Mutating a minibinder against an alphaproteobacterial anti-sigma-factor antagonist

A histidine stood out at this site on the target, an anti-sigma-factor antagonist from Alphaproteobacteria, because side chains from two helices of the 94-residue starting minibinder converged on it.

Target sequence: MKYRFDERGDTLYVNVSDVLTFEDHEVFNPVIQEIEDGPAANVVVDLQELKTVDSAGIGLLLLANDRAKKKGKSFKISNLQGHVAVVAELFKFDQLVDVIN

Starting binder: SEEEGNETLRELAEVLLGDEEDEASRWEVQSALADFADFVFWPGITEEQKERRKQALEDIYEIAKELRKGKSGSEELHEMRQAVIKLIRKVMAQ

The two are predicted to dock like this:
């Protein structure tokens, strides 16, 4: 898993790329910490470049959502596509997290 | 193609989840299917591996349809789901 931060105004954009699986929980920790403790009031996790996700990866995204909400921040997922979108459909992800284009 | 694999995955999910209302049971099936999708669509595999994994997905879908035939009780459907999950995990372990 790879990521980039891009902060624009009060919004932190997190580009997540490659694969997001159970092996990525340590690599994902800096993302969680920036969401929790960073200055942005709004978080958008952009999945446009994400190739695959497993059940643990879905769990990491739900954790990120929970941590943002506990700090009073907005949290959104953008650009679900391909089989990543199919996996998100399986979990009814749009009922758990705000999903945008 | 990746689109054909995604359609088969959706169809398999409908066979397994189409009438299940229990959240824990749904989560177990959803998780197994997500893990299987990750296995099938893993970006770093060879073309030969890709074809074998796509064929395994299609085979498991056909098996799930056969196992579901004639079943309507909640216990029978649960046993069918567990059997399919075990097959998925066995394929992924090879």
């Amino acid at each position: 898993m790879k990521y980039r931060f891009d902060e624009r105004g009060d919004t932190l954009y997190v580009n997540v790329s490659d694969v997001l699986t159970f092996e990525d929980h340590e690599v994902f920790n800096p993302v969680i910490q920036e969401i929790e403790d960073g200055p942005a009031a709004n978080v958008v996790v952009d999945l446009q470049e994400l190739k695959t996700v497993d059940s643990a990866g879905i769990g990491l995204l739900l954790l990120a959502n929970d941590r943002a909400k506990k700090k009073g921040k907005s949290f959104k997922i953008s650009n679900l596509q391909g089989h990543v979108a199919v996996v998100a459909e399986l979990f009814k992800f749009d009922q758990l997290v705000d999903v945008i284009n | 193609s990746e689109e054909e694999g995604n359609e088969t995955l959706r169809e398999l999910a409908e066979v397994l989840l189409g009438d299940e209302e229990d959240e824990a049971s749904r989560w177990e099936v959803q998780s197994a299917l997500a893990d299987f999708a990750d296995f099938v669509f893993w970006p770093g595999i060879t073309e030969e591996q890709k074809e074998r994994r796509k064929q395994a997905l299609e085979d498991i879908y056909e098996i799930a349809k056969e196992l579901r035939k004639g079943k309507s009780g909640s216990e029978e459907l649960h046993e069918m789901r567990q059997a399919v999950i075990k097959l998925i995990r066995k394929v992924m372990a090879q």

All structures and effects on binding described here were computed, and none was measured.

That histidine, His83, belonged to a helical stretch of the target with Val86, Glu89, Leu90 and Phe91. The rest of the site was mostly loop, including Val19, Thr21 and Lys51 through Asp54, followed by helical Ser55. Each design was compared with the parent sequence, meaning the best one up to that point.

The first design combined R26K, S31R and D35H in binder helix 2 and was predicted to be severely damaging. Binder Asp35 had hydrogen bonded to target Ser55, including its backbone, while Ser31 grazed Ser55 and Phe91, and Arg26 lay near Lys92. Losing those bonds may have mattered, but no reliable complex emerged to show it.

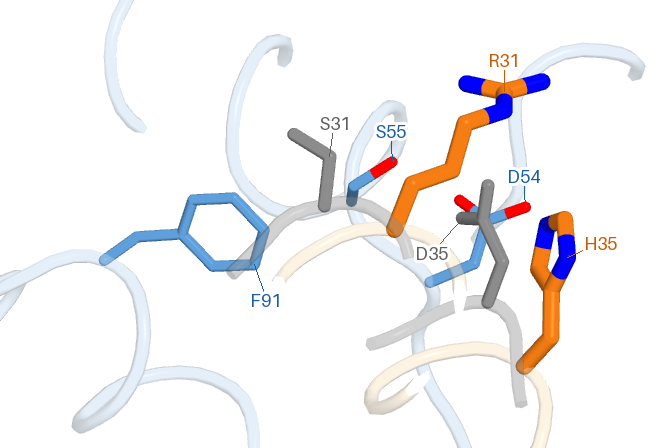
D35H and S31R near target Asp54, Ser55 and Phe91, with old side chains in gray, new ones in orange and target residues in blue. Here and below, any dashes link polar atoms that lie close in one sampled model; the description keeps to bonds found in a majority of the models.

With E2P, R26L and F41I, the binder underperformed in silico. Glu2 in helix 1 had hydrogen bonded to target His83, and Phe41 in helix 2 had rested against the same residue. Proline and isoleucine removed a carboxylate and an aromatic ring that suit histidine, although the new arrangement was uncertain.

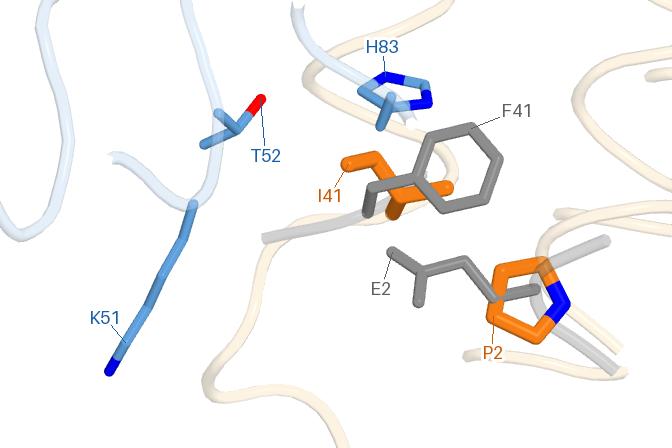
F41I and E2P with target Lys51, Thr52 and His83.

L9M, R10V and F41L together underperformed badly in silico. In helix 1, Leu9 and Arg10 had covered target Val86, and Arg10 had formed a salt bridge to Glu89 that valine cannot make. The mutant could not be placed reliably.

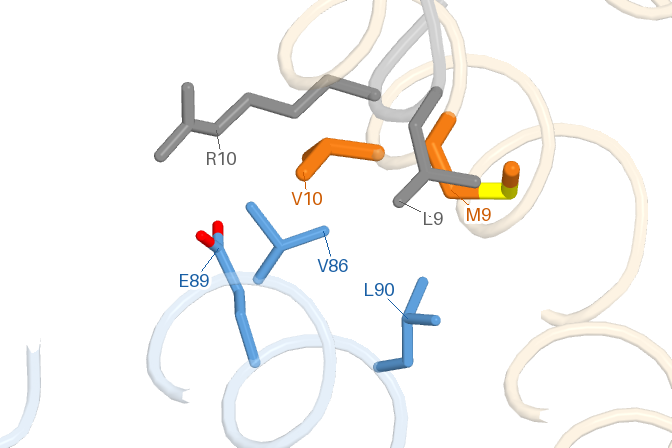
R10V and L9M beside target Val86, Glu89 and Leu90.

F41L alone was also predicted to be highly damaging, so it could have sufficed for the previous result. No dependable pose was found, but since leucine is still hydrophobic, target His83 probably favored the broad, flat ring of phenylalanine.

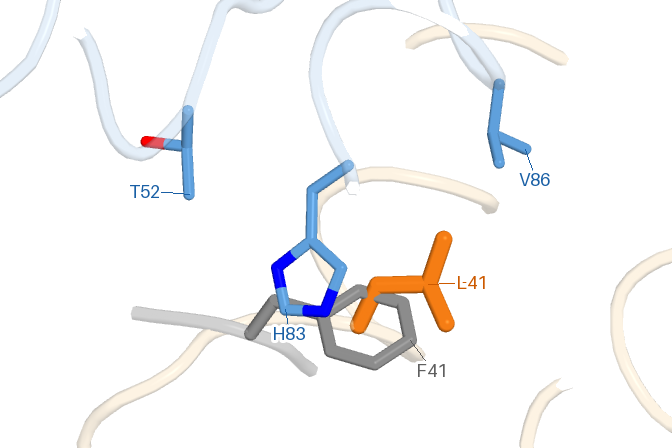
F41L with target Thr52, His83 and Val86.

P43H, in the loop after helix 2, underperformed in silico. The proline had lain against target Val19 and Lys51. Its rigid ring may have shaped the binder loop, though the histidine's position remained unresolved.

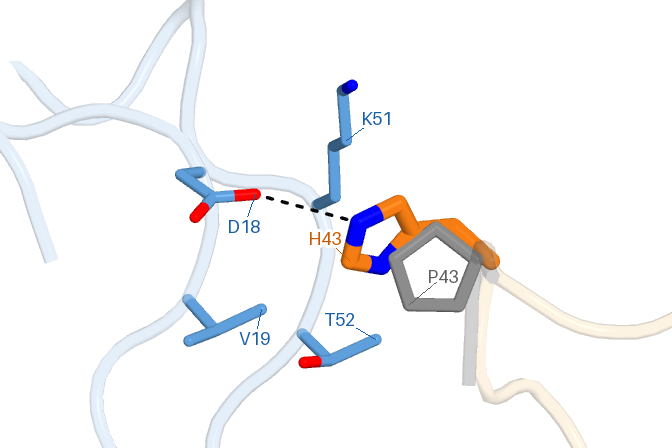
P43H near target Val19, Lys51 and Thr52.

The prediction for L9R, R10L and L33F was severe damage. Binder Leu9 and Leu33 had made nonpolar contacts with target Val86 and Leu90, respectively. Adding charge there while removing the salt bridge to Glu89 was a plausible cause, with no trustworthy model to confirm it.

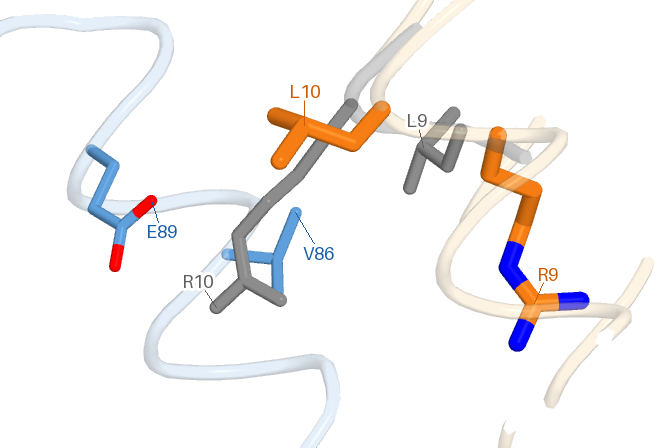
R10L and L9R, overlaid on the parent pose, near target Val86 and Glu89.

A34H in helix 2 underperformed by a wide margin in silico. The alanine's methyl group had fitted against target Ser55 and Phe91. The mutant had no well-defined placement, perhaps because an imidazole ring needed more room than that spot offered.

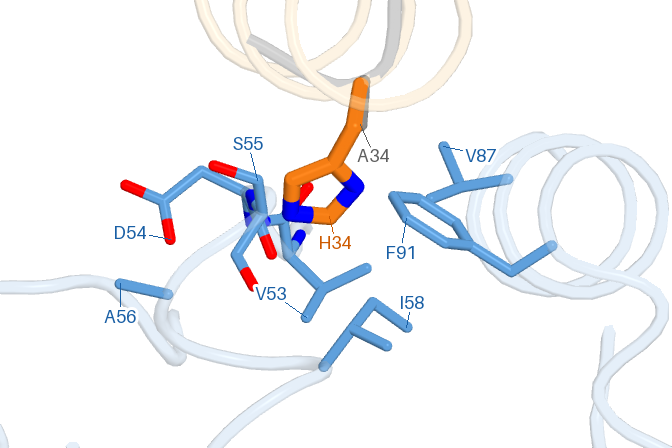
A34H, superimposed on the parent pose, among target Asp54, Ser55, Val87 and Phe91.

Next came Q30W, S31N and F41H, a combination predicted to be damaging. Binder Gln30 had touched target Leu90 and Phe91 while hydrogen bonding to the Leu90 backbone, a double role that tryptophan might struggle to copy. The binder's Phe41 ring was replaced too, and the uncertain structure left the cause open.

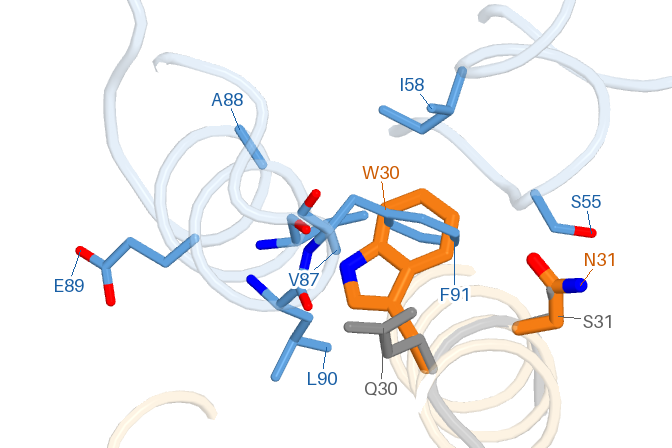
Q30W and S31N, laid onto the parent pose, with target Ser55, Leu90 and Phe91.

D38L in helix 2 underperformed the parent sequence in silico. Binder Asp38 had hydrogen bonded to target Thr52 and pressed against Val53 and Asp54, bringing two negative charges together. Leucine removed that repulsion but gave no reliable pose, suggesting that a bulky nonpolar group suited this polar loop poorly.

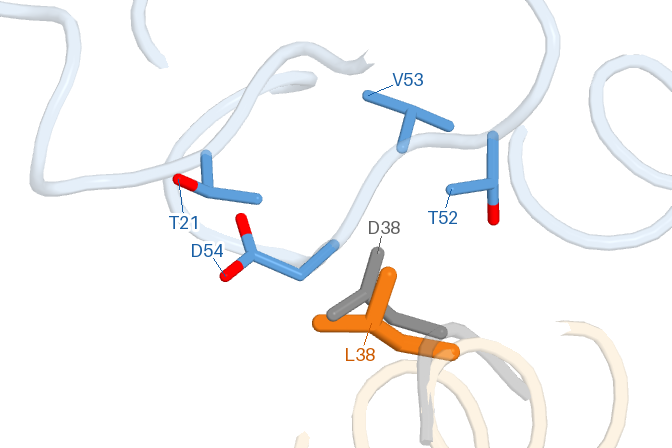
D38L facing target Thr52, Val53 and Asp54.

S31Y was predicted to be damaging. This helix 2 serine had only brushed target Ser55 and Phe91, so there was little contact to lose. Crowding by the tyrosine ring seemed the likelier reason, although its contacts could not be established.

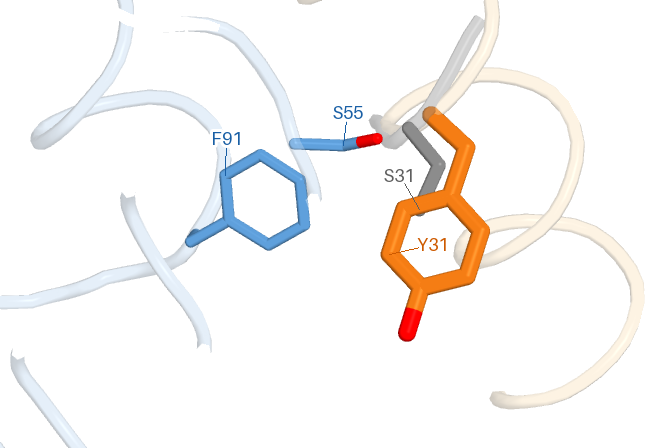
S31Y beside target Ser55 and Phe91.

A design carrying D35N, D38I and W42N underperformed heavily in silico. It removed two acids near target Asp54, but also the binder's loop tryptophan that had covered Val19 and Thr21. No convincing complex resulted, and any electrostatic relief was apparently outweighed.

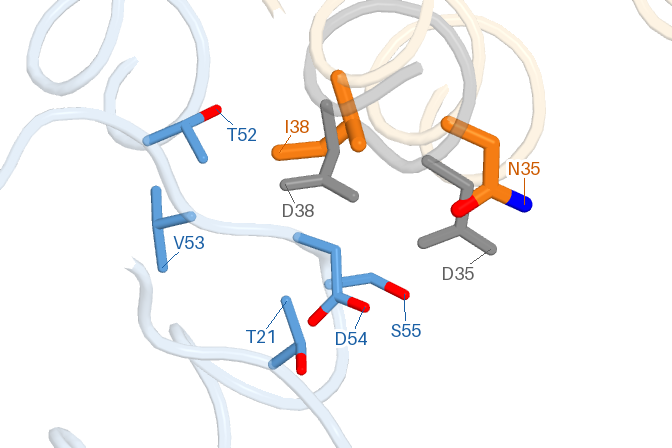
D38I and D35N near target Thr52, Asp54 and Ser55.

N6Y, W27I and P43Y were predicted to be very damaging as a set. Binder Asn6 had contacted target His83 and Val86, Trp27 had leaned on Phe91, and Pro43 had met Val19 and Lys51. With three separate patches altered and the pose unresolved, no single mutation could be blamed.

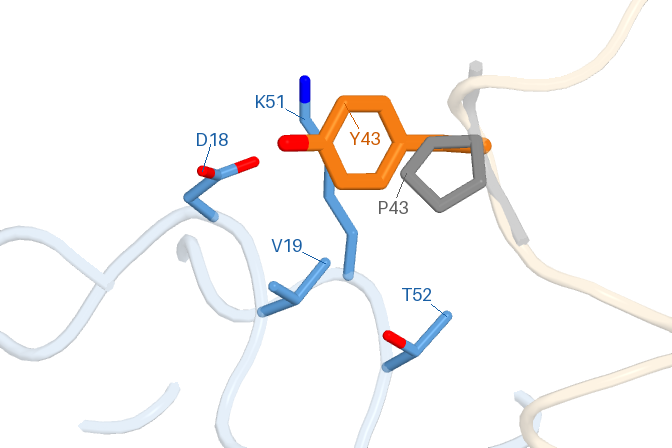
P43Y, overlaid on the parent pose, near target Val19, Lys51 and Thr52.

Combining E2Y, S31W and L33I made the binder underperform sharply in silico. The mutations replaced the glutamate bonded to target His83, added a large ring near Ser55 and changed the branching of the side chain against Leu90. Any of these might have hurt, and the model was too uncertain to separate them.

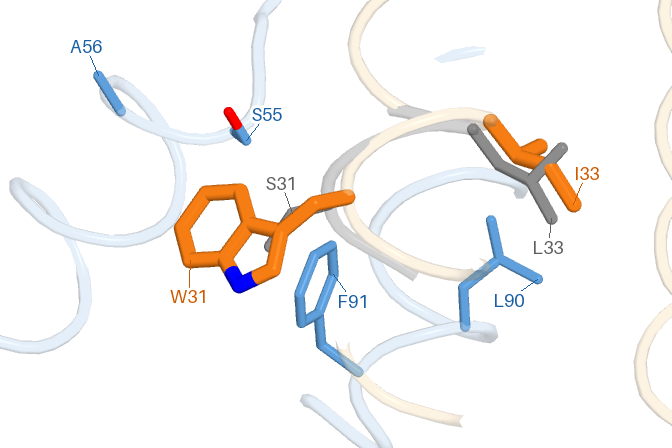
S31W and L33I with target Ser55, Leu90 and Phe91.

D38S outperformed the parent sequence by a large margin in silico and was carried forward. The serine still touched target Asp54 but gave up the Thr52 hydrogen bond and the Val53 contact. Elsewhere, binder Trp42 gained contact with target Thr52, and Glu2 added a hydrogen bond to the His83 backbone. Because leucine had also removed the charge, the likely benefit was ending the repulsion with a side chain small and polar enough to sit comfortably against the loop.

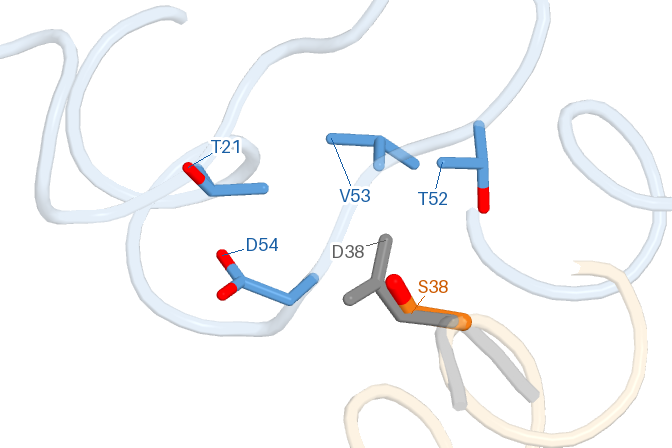
D38S facing target Thr52, Val53 and Asp54.

On this new parent sequence, E2T, W42L and P43W were predicted to be strongly damaging. Binder Thr2 lost the hydrogen bonds to target His83, and Asn6 also lost touch with it. Leu42 merely skimmed target Thr52, where tryptophan had spanned Val19, Thr21 and Thr52. Trp43 kept Lys51 but lost Val19 and Thr52, so a tryptophan one position along did not restore the coverage.

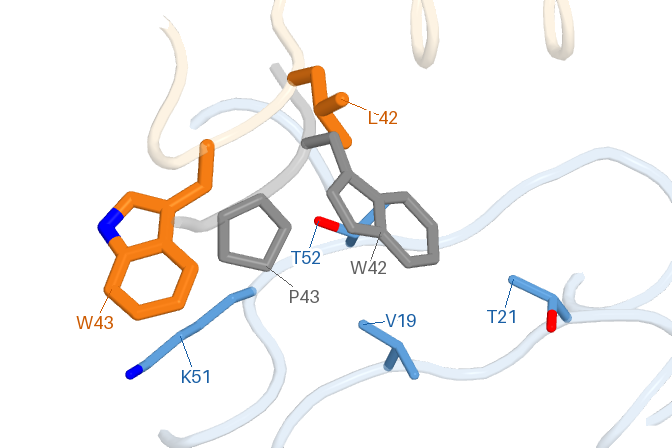
P43W and W42L with target Val19, Thr21, Lys51 and Thr52.

The design with N6K, S31N and S38A underperformed in silico. Binder Lys6 added target Gly82 to its contacts, Asn31 settled against Ser55, and Ala38 still touched Asp54. Binder Glu2 lost its bond to the His83 backbone, but the contacts did not clearly explain the decline.

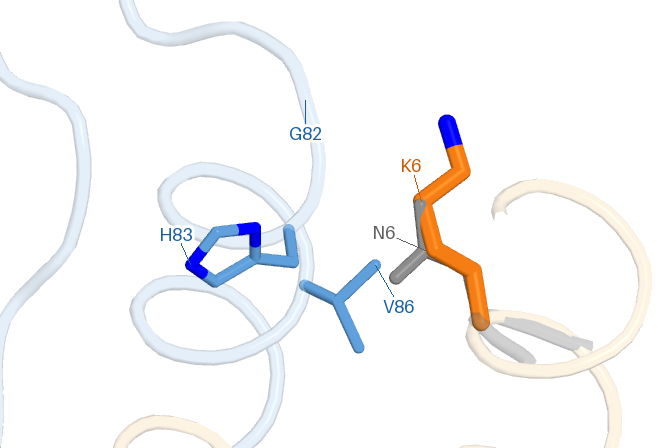
N6K beside target Gly82, His83 and Val86.

G73K was predicted to be tolerated, with essentially no change, and was not kept. Neither glycine nor lysine made lasting contact with the target from this binder loop, which fitted the neutral result.

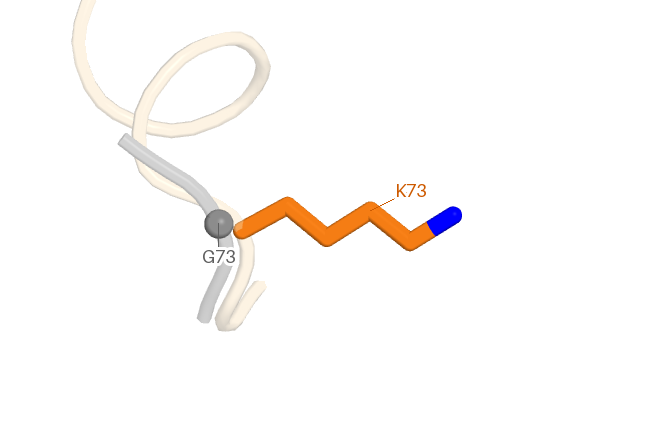
G73K, with no target residue close enough to draw.

N6I, S31N and T46S were predicted to be advantageous, and all three entered the parent sequence. Binder Ile6 lay against target Gly82 and His83, whereas asparagine had met His83 and Val86. Asn31 made firmer contact with Ser55, and loop position 46 stayed off the interface. Nonpolar packing by isoleucine may have helped, but no design isolated it. The gain came even though binder Glu2 lost both hydrogen bonds to His83, suggesting that they were dispensable.

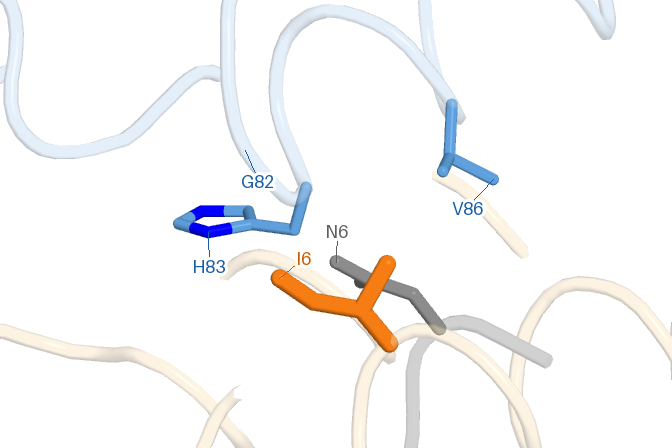
N6I beside target Gly82, His83 and Val86.

I6L, R10H and A34I greatly underperformed in silico. Binder Leu6 reached target Val86, Ile34 added Asp54 and Val87, and Ser38 and Pro43 picked up Thr52. However, His10 lost the salt bridge to Glu89, and Leu33 came away from Leu90. Bulk at position 34 may have displaced helix 2, which would agree with A34H, though the missing salt bridge could also have been responsible.

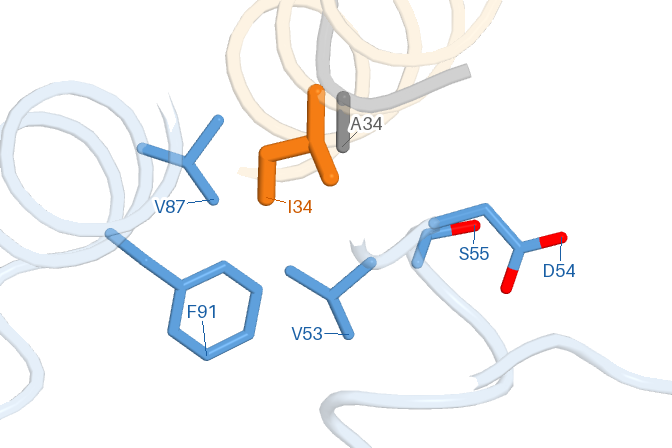
A34I among target Asp54, Ser55, Val87 and Phe91.

The best design overall carried N6I, S31N, D38S and T46S. It far outperformed the starting binder in silico, and its interface was predicted with confidence.

Final binder: SEEEGIETLRELAEVLLGDEEDEASRWEVQNALADFASFVFWPGISEEQKERRKQALEDIYEIAKELRKGKSGSEELHEMRQAVIKLIRKVMAQ

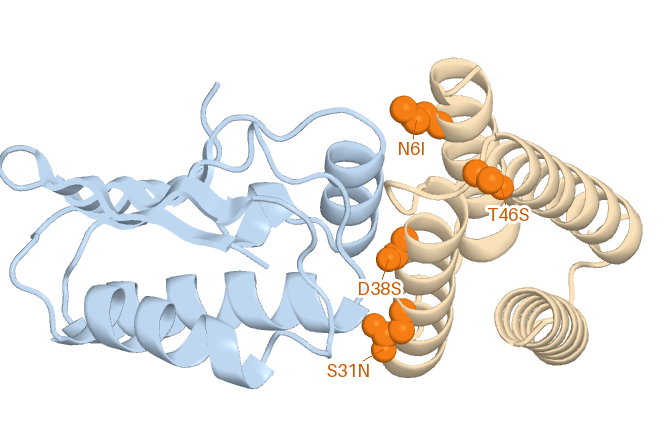
The whole final complex, with the target in pale blue, the binder in pale orange and side chains that differ from the start as orange spheres.

The predictions favored, above all, a small, neutral, polar side chain at binder position 38, opposite target Asp54, where serine beat both aspartate and leucine. They also favored phenylalanine at 41 against target His83, a compact alanine at 34 against Ser55 and Phe91, and proline at 43 against Val19 and Lys51.

Less directly, the combined mutations supported binder Trp42 across the target loops, Leu9 and Leu33 on Val86 and Leu90, Arg10 paired with Glu89, and the hydrogen bonds from Gln30 to Leu90 and from Asp35 to Ser55. Binder Ile6 and Asn31 were favored only as part of a group. The changes to avoid, by these predictions, were large aromatics at 31, added bulk at 34 or 38, and replacement of the rings at 41 to 43.